The target was a cupin domain from Alphaproteobacteria, a member of a family known for its small β-barrel fold. The site lay across several strands and neighbouring loops, from a short helix near the N-terminus to the C-terminal tail, and mixed hydrophobic side chains with acidic and basic ones.

Target sequence: MRAADRSAIGSAESGLSEELLSPGLTGGFEMIRSVFAPGAESEGLRPARESEHGGVVISGTLILTIGARRFELGTGDSFQFAGQPYAWKNPGEIPTEVIWIVAPPVY

The starting binder was a helical miniprotein of 82 residues: QNLYKNAESWLIALIEYLEEGNIKYAKRALGYHLRFVPGGQKKSKKFVEENASPEVKEAFKKLFDEIIEERKDDPYFLKRSQ

Backbone model:
Amino acid sequence: MRAADRSAIGSAESGLSEELLSPGLTGGFEMIRSVFAPGAESEGLRPARESEHGGVVISGTLILTIGARRFELGTGDSFQFAGQPYAWKNPGEIPTEVIWIVAPPVY
Amino acid sequence: QNLYKNAESWLIALIEYLEEGNIKYAKRALGYHLRFVPGGQKKSKKFVEENASPEVKEAFKKLFDEIIEERKDDPYFLKRSQ
């Protein structure tokens, strides 16, 4: 499946397309390519999970709310958090691409 | 190391891990298939029905139900995987 086809599939209701980049099943973390369509946002706060999250914005802009704190991340900016609910929004007019890391892997 | 670019490779791994009794990695293989492969619920059920022993089919059903219950609050996972 092409990256553009995955983006179209993932954007139907939330505007998020995800691709697992991790080469195997037994690693200690997962790498995900996340593409957020223009204007896409999560439906409220995503629940906290035990895993640690981190990542870097490859292109575009992402608003990331972690607990009560709001961050506007541009290209090259990074984030890291654990144990907190979070929400995301692409406030821009182009797709936002993020390399997103989760440790340990959770599917 | 394998690159998981093919939906079928996760399902092959699922069956092999279930045959080995490795529930942890069987669950991860199925979970990734359901998360990243559109229509993964139907596709995984068909693949397991066509390729797995009765014992693996039974283990698959239990594991499938566990993942769906764990992800009941994730509408993107549920909608995409259907």

Every structure and binding effect described here was predicted by computation, and none was measured.

In the starting model, the binder's second helix supplied much of the interface. Its Arg28 hydrogen-bonded to the backbone of target Leu25 and Gly27, while Tyr32, Arg35 and Phe36 covered a patch of target leucines and glutamates. The fourth helix met target Tyr107, and the fifth lay near target Arg46. This design served as the current lead until a variant displaced it.

Grafting Asn2Glu/Ala29Gly/Ile67Val onto the current lead loosened its predicted grip, and the variant was dropped. Binder Asn2 had only grazed the target, but Ala29 had rested on target Leu25 and Ile67 on target Tyr107. Trimming both may have left gaps, and glycine also tends to destabilize helices. The variant could not be placed reliably, so its contacts were unknown.

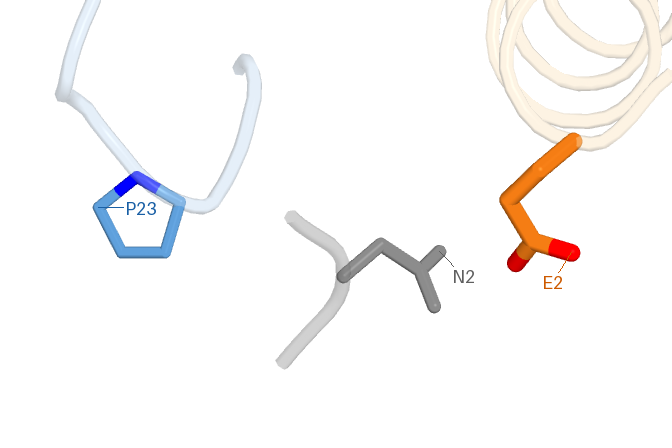
Asn2Glu near target Pro23, with the variant laid onto the earlier pose, the old side chain gray, the new one orange and target residues blue. Here and below, any dashes link polar atoms that lie close in one sampled model; only those that persist from model to model count as bonds in the text.

Predicted binding strength for the Arg80Lys variant seemed level with the current lead, which stayed in place. Both side chains, in the fifth helix, merely skimmed the target around its Glu18. Exchanging one loosely engaged positive group for another apparently mattered little.

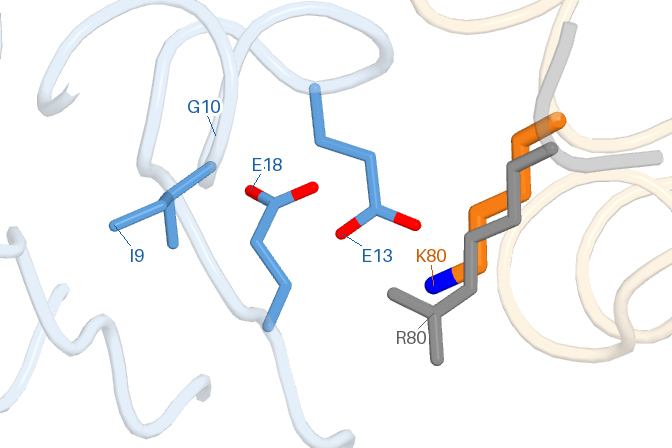
Arg80Lys with target Ile9, Gly10, Glu13 and Glu18.

With Leu3Tyr/Ala29Val/Tyr32Phe/Phe36Arg, the binder was predicted to bind far less tightly, and no dependable pose emerged. Leu3 had been peripheral, but the other substitutions altered the second helix's binding face. They removed the hydroxyl that linked Tyr32 to target Glu30, added bulk beside target Leu25 and put a charge where Phe36 had covered target Leu20. Any of these could have contributed, and none was kept.

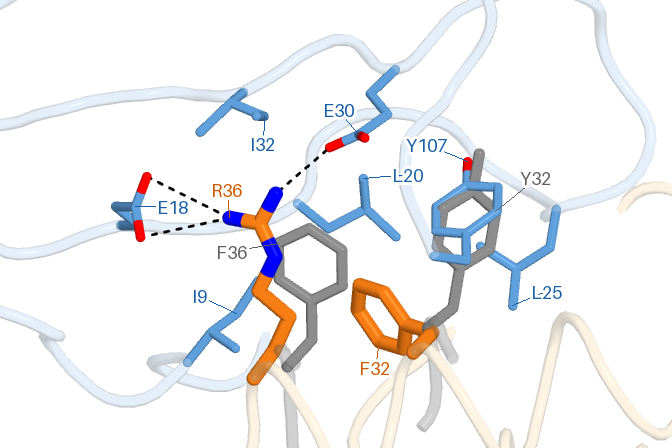
Tyr32Phe and Phe36Arg with target Glu18, Leu20, Leu25, Glu30 and Tyr107.

Tyr76Phe left the binder about as potent as the current lead in the prediction and was not adopted. The fifth-helix ring moved from target Ser14 and Arg46 to target Ser11, and binder Asp74 lost its salt bridge to that arginine. This end of the interface seemed able to rearrange at little cost.

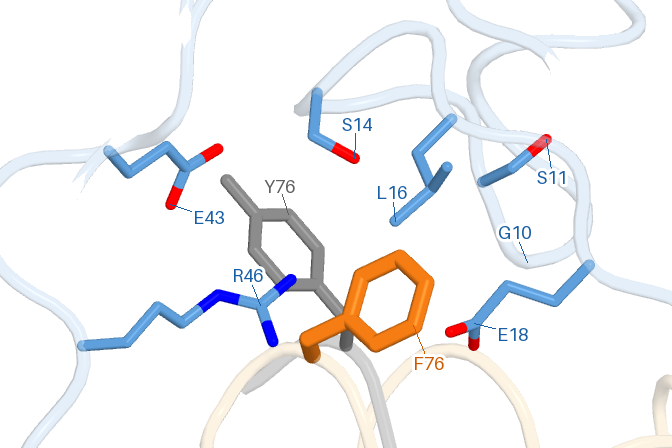
Tyr76Phe with target Ser11, Ser14 and Arg46.

Set against the current lead, Gln1Met/Arg35Asn/Tyr76Phe was computed to bind more weakly and was discarded. Its position on the target was uncertain. Binder Gln1 had made little contact and Tyr76Phe had been neutral alone, which pointed suspicion at Arg35Asn. A short, uncharged asparagine could not reproduce the arginine's salt bridges to target Glu18 and Glu30.

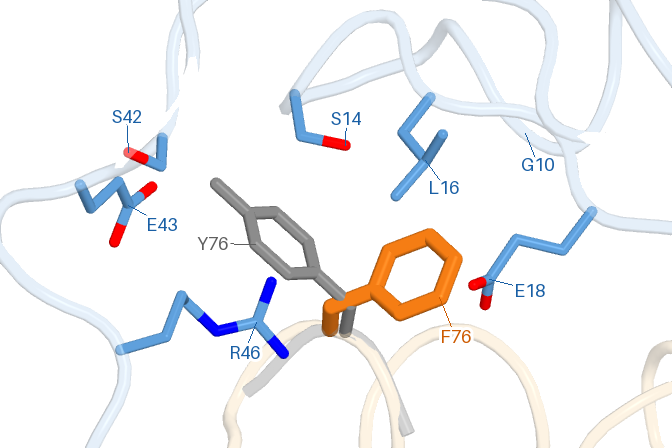
Tyr76Phe near target Ser14 and Arg46, with the variant laid onto the earlier pose.

Introducing Tyr25Asp produced no real shift in predicted binding, so the current lead remained. The second-helix tyrosine had leaned on target Thr26, whereas the aspartate only brushed target Leu25. The binder resettled: its Lys27 left target Tyr107 and Tyr4 lost contacts, but Arg28 reached target Tyr107 and Phe36 found target Ile32. These gains may have offset the losses.

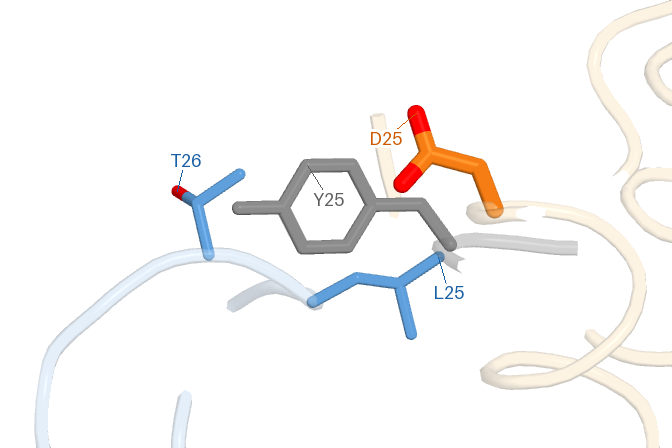
Tyr25Asp with target Leu25 and Thr26.

Placing Phe36Tyr on the current lead left its modelled grip about the same and was not pursued. The ring still covered target Glu18 and Leu20 and now reached target Ile9. Elsewhere, binder Arg71 settled against target Tyr107, while Arg35 lost its salt bridge to target Glu30. The hydroxyl seemed tolerated without offering a net benefit.

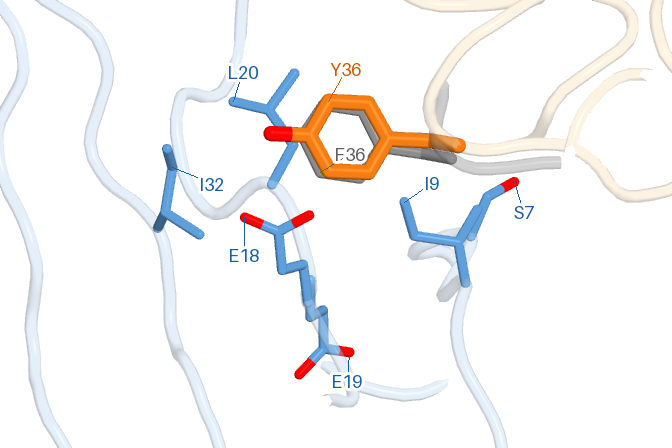
Phe36Tyr with target Ile9, Glu18 and Leu20.

Computed binding strength for Gln1Val/Asn2His/Ala29Val/Arg71Lys was lower than for the current lead, and it was set aside without a trustworthy pose. The binder's first two residues had hardly met the target. Valine, a β-branched residue poorly suited to helices, may have fitted badly against target Leu25. In the fourth helix, Arg71 had hydrogen-bonded to the backbone of target Tyr107 while lying near target Arg49, and lysine retained that like charge.

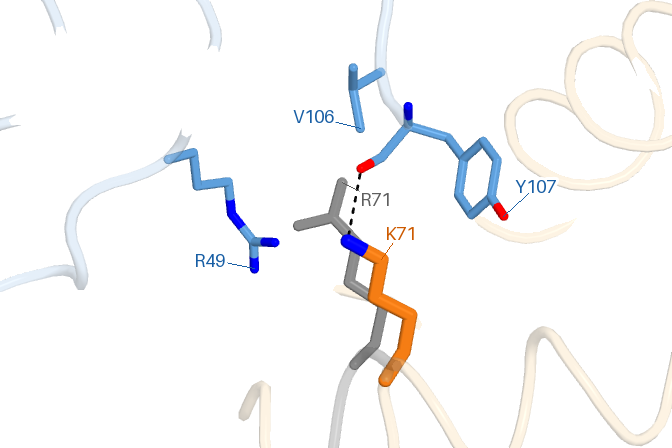
Arg71Lys with target Arg49, Val106 and Tyr107.

With Asn2Asp/Tyr25Phe/Arg35Pro, the modelled binder appeared to bind much less tightly and was rejected. No convincing complex was obtained, but binder position 2 was marginal and position 25 had already tolerated a harsher change. Proline was therefore the likeliest cause, since it removed the charge facing target Glu18 and Glu30 and could have distorted the second helix.

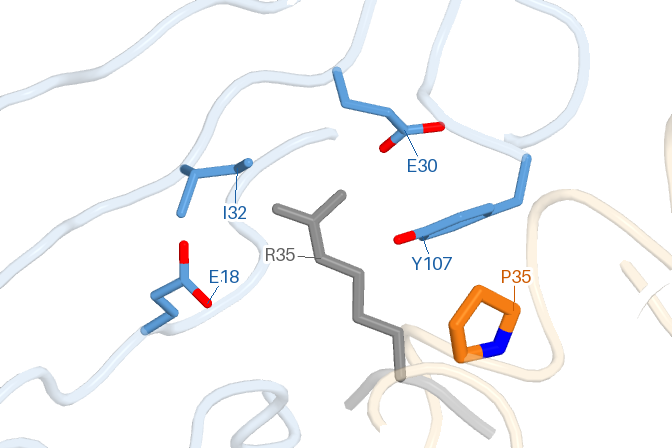
Arg35Pro with target Glu18, Glu30, Ile32 and Tyr107.

Gln1Ile/Gly31Met/Tyr32Leu/Pro38Ala rendered the binder far less potent in the prediction, and it too was dropped. Leucine gave up the broad ring that had spanned target Leu20, Leu25, Glu30 and Tyr107, while methionine added bulk where Gly31 had just skirted that tyrosine. Alanine replaced a loop proline that had touched target Ile9. With the binding mode unresolved, these effects could not be separated.

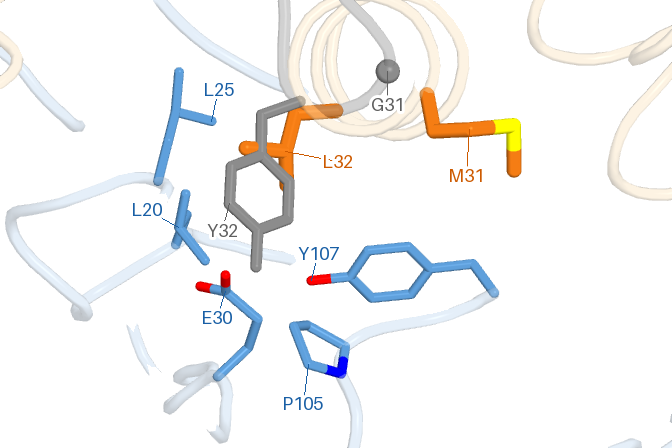
Tyr32Leu and Gly31Met with target Leu20, Leu25, Glu30 and Tyr107.

Compared with the current lead, the Arg71Asn variant was predicted to bind far more tightly and took its place. The arginine had held a positive charge near target Arg49, whereas asparagine hydrogen-bonded to both Arg49 and target Tyr107. Turning a repulsion into a polar contact probably explained the gain, an option that lysine had not offered. Binder Arg28, Arg35 and Phe36 also gained packing on target Tyr107, Val106 and Ile32, respectively. Binder Tyr32 lost its hydrogen bond to target Glu30 and its contact with Tyr107, so neither seemed indispensable.

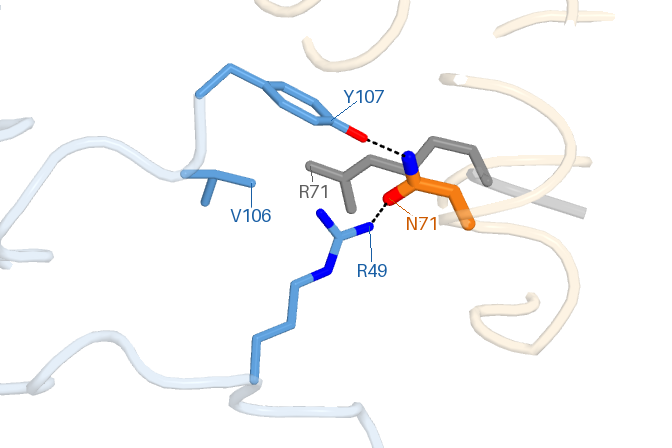
Arg71Asn with target Arg49, Val106 and Tyr107.

Adding Pro75Ala/Tyr76Phe/Arg80Lys brought a further predicted improvement, and this variant became the current lead. In the Asn71 background, binder Tyr76 had lain against target Leu16, Ser42, Arg46 and Trp88 and hydrogen-bonded to the backbone of target Glu43. Phenylalanine lost that bond and packed against target Ser14, Leu16, Glu18 and Arg46. Position 80 lost a salt bridge to target Glu18, while position 75 stayed at the fringe. These contacts did not explain the gain. Tyr76Phe and Arg80Lys had each been neutral on the starting design, so the alanine, the combination or the new background could have been responsible.

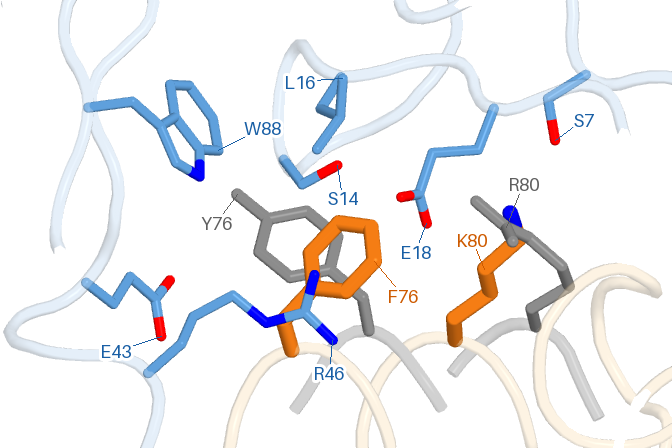
Tyr76Phe and Arg80Lys with target Ser14, Leu16, Glu18, Arg46 and Trp88.

Grafting Gln1Asn/Asp74Phe/Phe77Met onto the current lead greatly loosened its predicted grip, so it was not retained. Binder Gln1 had rested on target Pro23, and Phe77 had grazed target Arg46. Asp74, in the loop before the fifth helix, had formed a salt bridge with that arginine and touched target Pro47. The pose moved, and none of the replacements kept a lasting contact. Losing the acid may have contributed, although its salt bridge had once vanished without penalty.

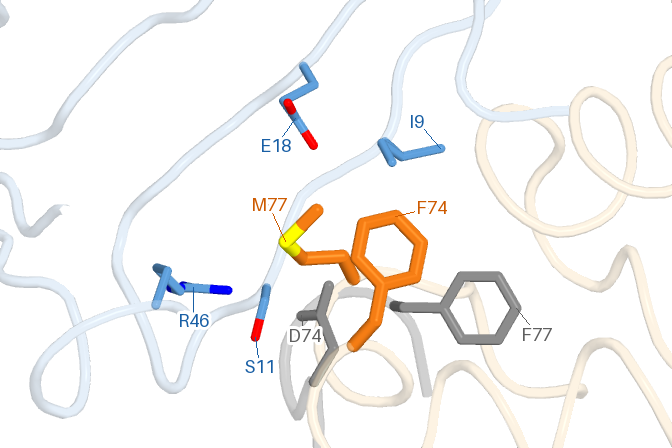
Asp74Phe and Phe77Met near target Glu18 and Arg46, with the old binder laid onto the new pose.

Modelled binding strength for Asn2Glu/Tyr4Ser/Asn22Asp/Phe36Met was higher than for the current lead, and all four substitutions were carried forward. Binder Glu2 remained peripheral, Ser4 gave up the tyrosine's packing on target Gly24 and Leu25, and position 22 stayed clear of the target. Met36 kept target Glu18 and Ile32 but released Leu20, and binder Ala29 parted from target Leu25. Meanwhile, binder Lys80 gained a salt bridge to target Glu18, a hydrogen bond to the backbone of target Leu16 and packing on target Ser14. A better-seated fifth helix may have outweighed the losses, but no single substitution could be credited.

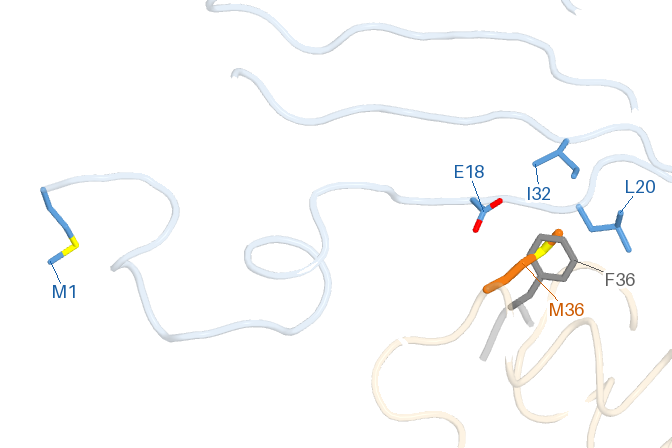
Phe36Met with target Glu18, Leu20 and Ile32.

With Glu20Ala, the binder was predicted to bind about as tightly, and the current lead stood. Neither side chain at this first-helix position engaged the target, which fitted the neutral result. Binder Lys79 lost its packing on target Glu43 at no evident cost.

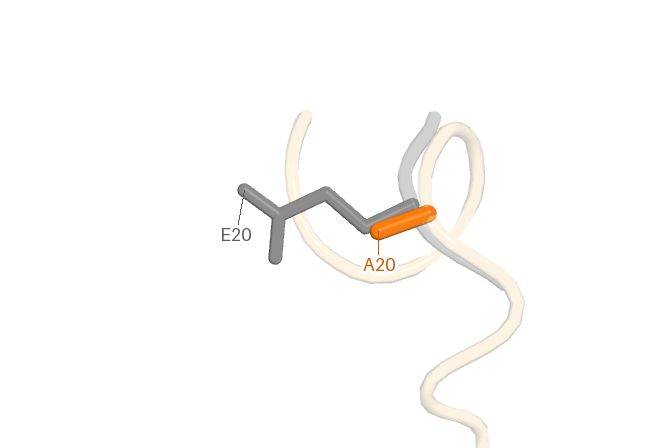
Glu20Ala, with no target residue close enough to be drawn.

Glu2Arg/Tyr32Phe/Phe76Asp/Lys80Phe made the binder much less potent in the model and was abandoned. Binder Phe76 had by now nestled among target Ser14, Leu16, Glu43, Arg46 and Trp88, but aspartate engaged only Glu43. Phe80 touched target Ser11 and could not replace the lysine's salt bridge or hydrogen bond. Phe32 kept its packing but not the hydrogen bond to target Glu30, and Arg2 made no lasting contact. The pose shifted, plausibly because the fifth helix had lost both its hydrophobic and its charged anchor.

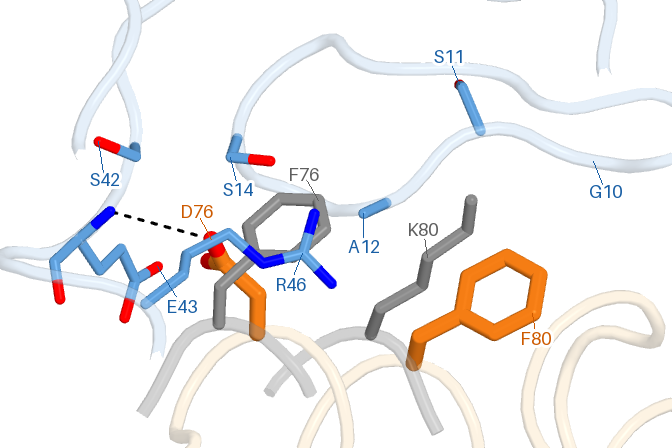
Phe76Asp and Lys80Phe with target Ser11, Ser14, Glu43 and Arg46.

Against the current lead, Ala13Leu/Tyr17Lys/Lys27Leu was predicted to bind more weakly and was not kept. In the first helix, Leu13 gained packing on target Leu25, while Lys17 lost the tyrosine's faint contact with that loop. Leu27 lay against target Tyr107 as the lysine had, but binder Arg28 lost that partner and Arg35 took it up. These exchanges offered no clear explanation for the decline.

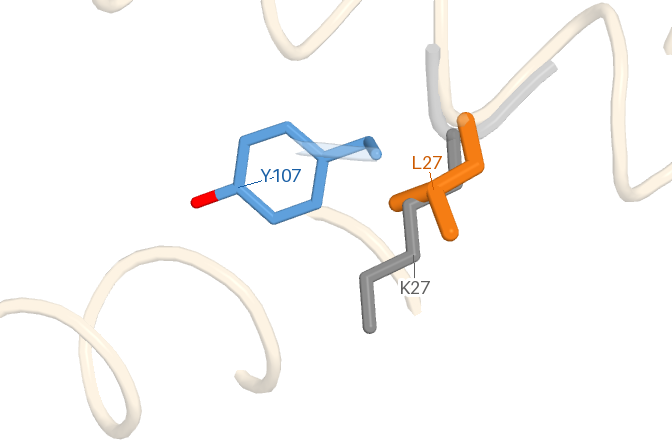
Lys27Leu with target Tyr107.

The best design overall carried Asn2Glu/Tyr4Ser/Asn22Asp/Phe36Met/Arg71Asn/Pro75Ala/Tyr76Phe/Arg80Lys. It had a confidently modelled interface and was predicted to bind far better than the starting design.

Final sequence: QELSKNAESWLIALIEYLEEGDIKYAKRALGYHLRMVPGGQKKSKKFVEENASPEVKEAFKKLFDEIIEENKDDAFFLKKSQ

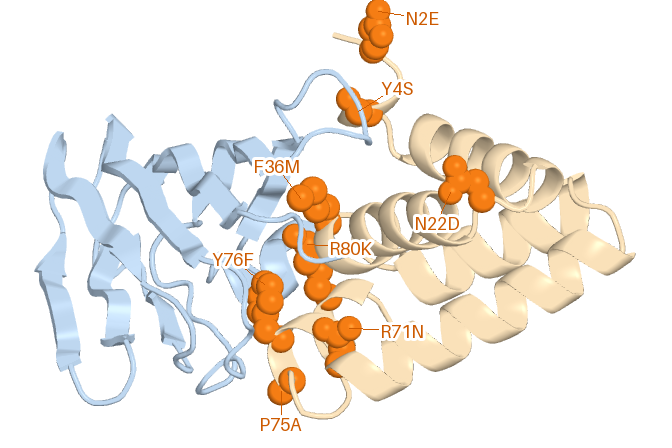
The final complex, with the target pale blue, the binder pale orange and side chains that differ from the start shown as orange spheres.

The predictions most clearly favored a neutral hydrogen-bonding side chain at binder position 71, where asparagine linked target Arg49 and Tyr107. Binder Ile67 and Glu70 completed the setting around that tyrosine. On the second helix, the best model used Arg28 to bond to the target backbone, Tyr32 to cover target Leu20 and Leu25, Arg35 to pair with target Glu30, and a hydrophobic residue at position 36 against target Ile32. Further along, it placed an acid at binder position 74 opposite target Arg46, an aromatic ring at 76 against target Leu16 and Trp88, and a lysine at 80 beside target Glu18.

The predictions argued against a positive charge next to target Arg49. More tentatively, since the substitutions came in groups, they disfavored glycine or valine at binder position 29, replacing Tyr32 or Arg35, a charge at 36 or 76, and a hydrophobic ring in place of Asp74 or Lys80.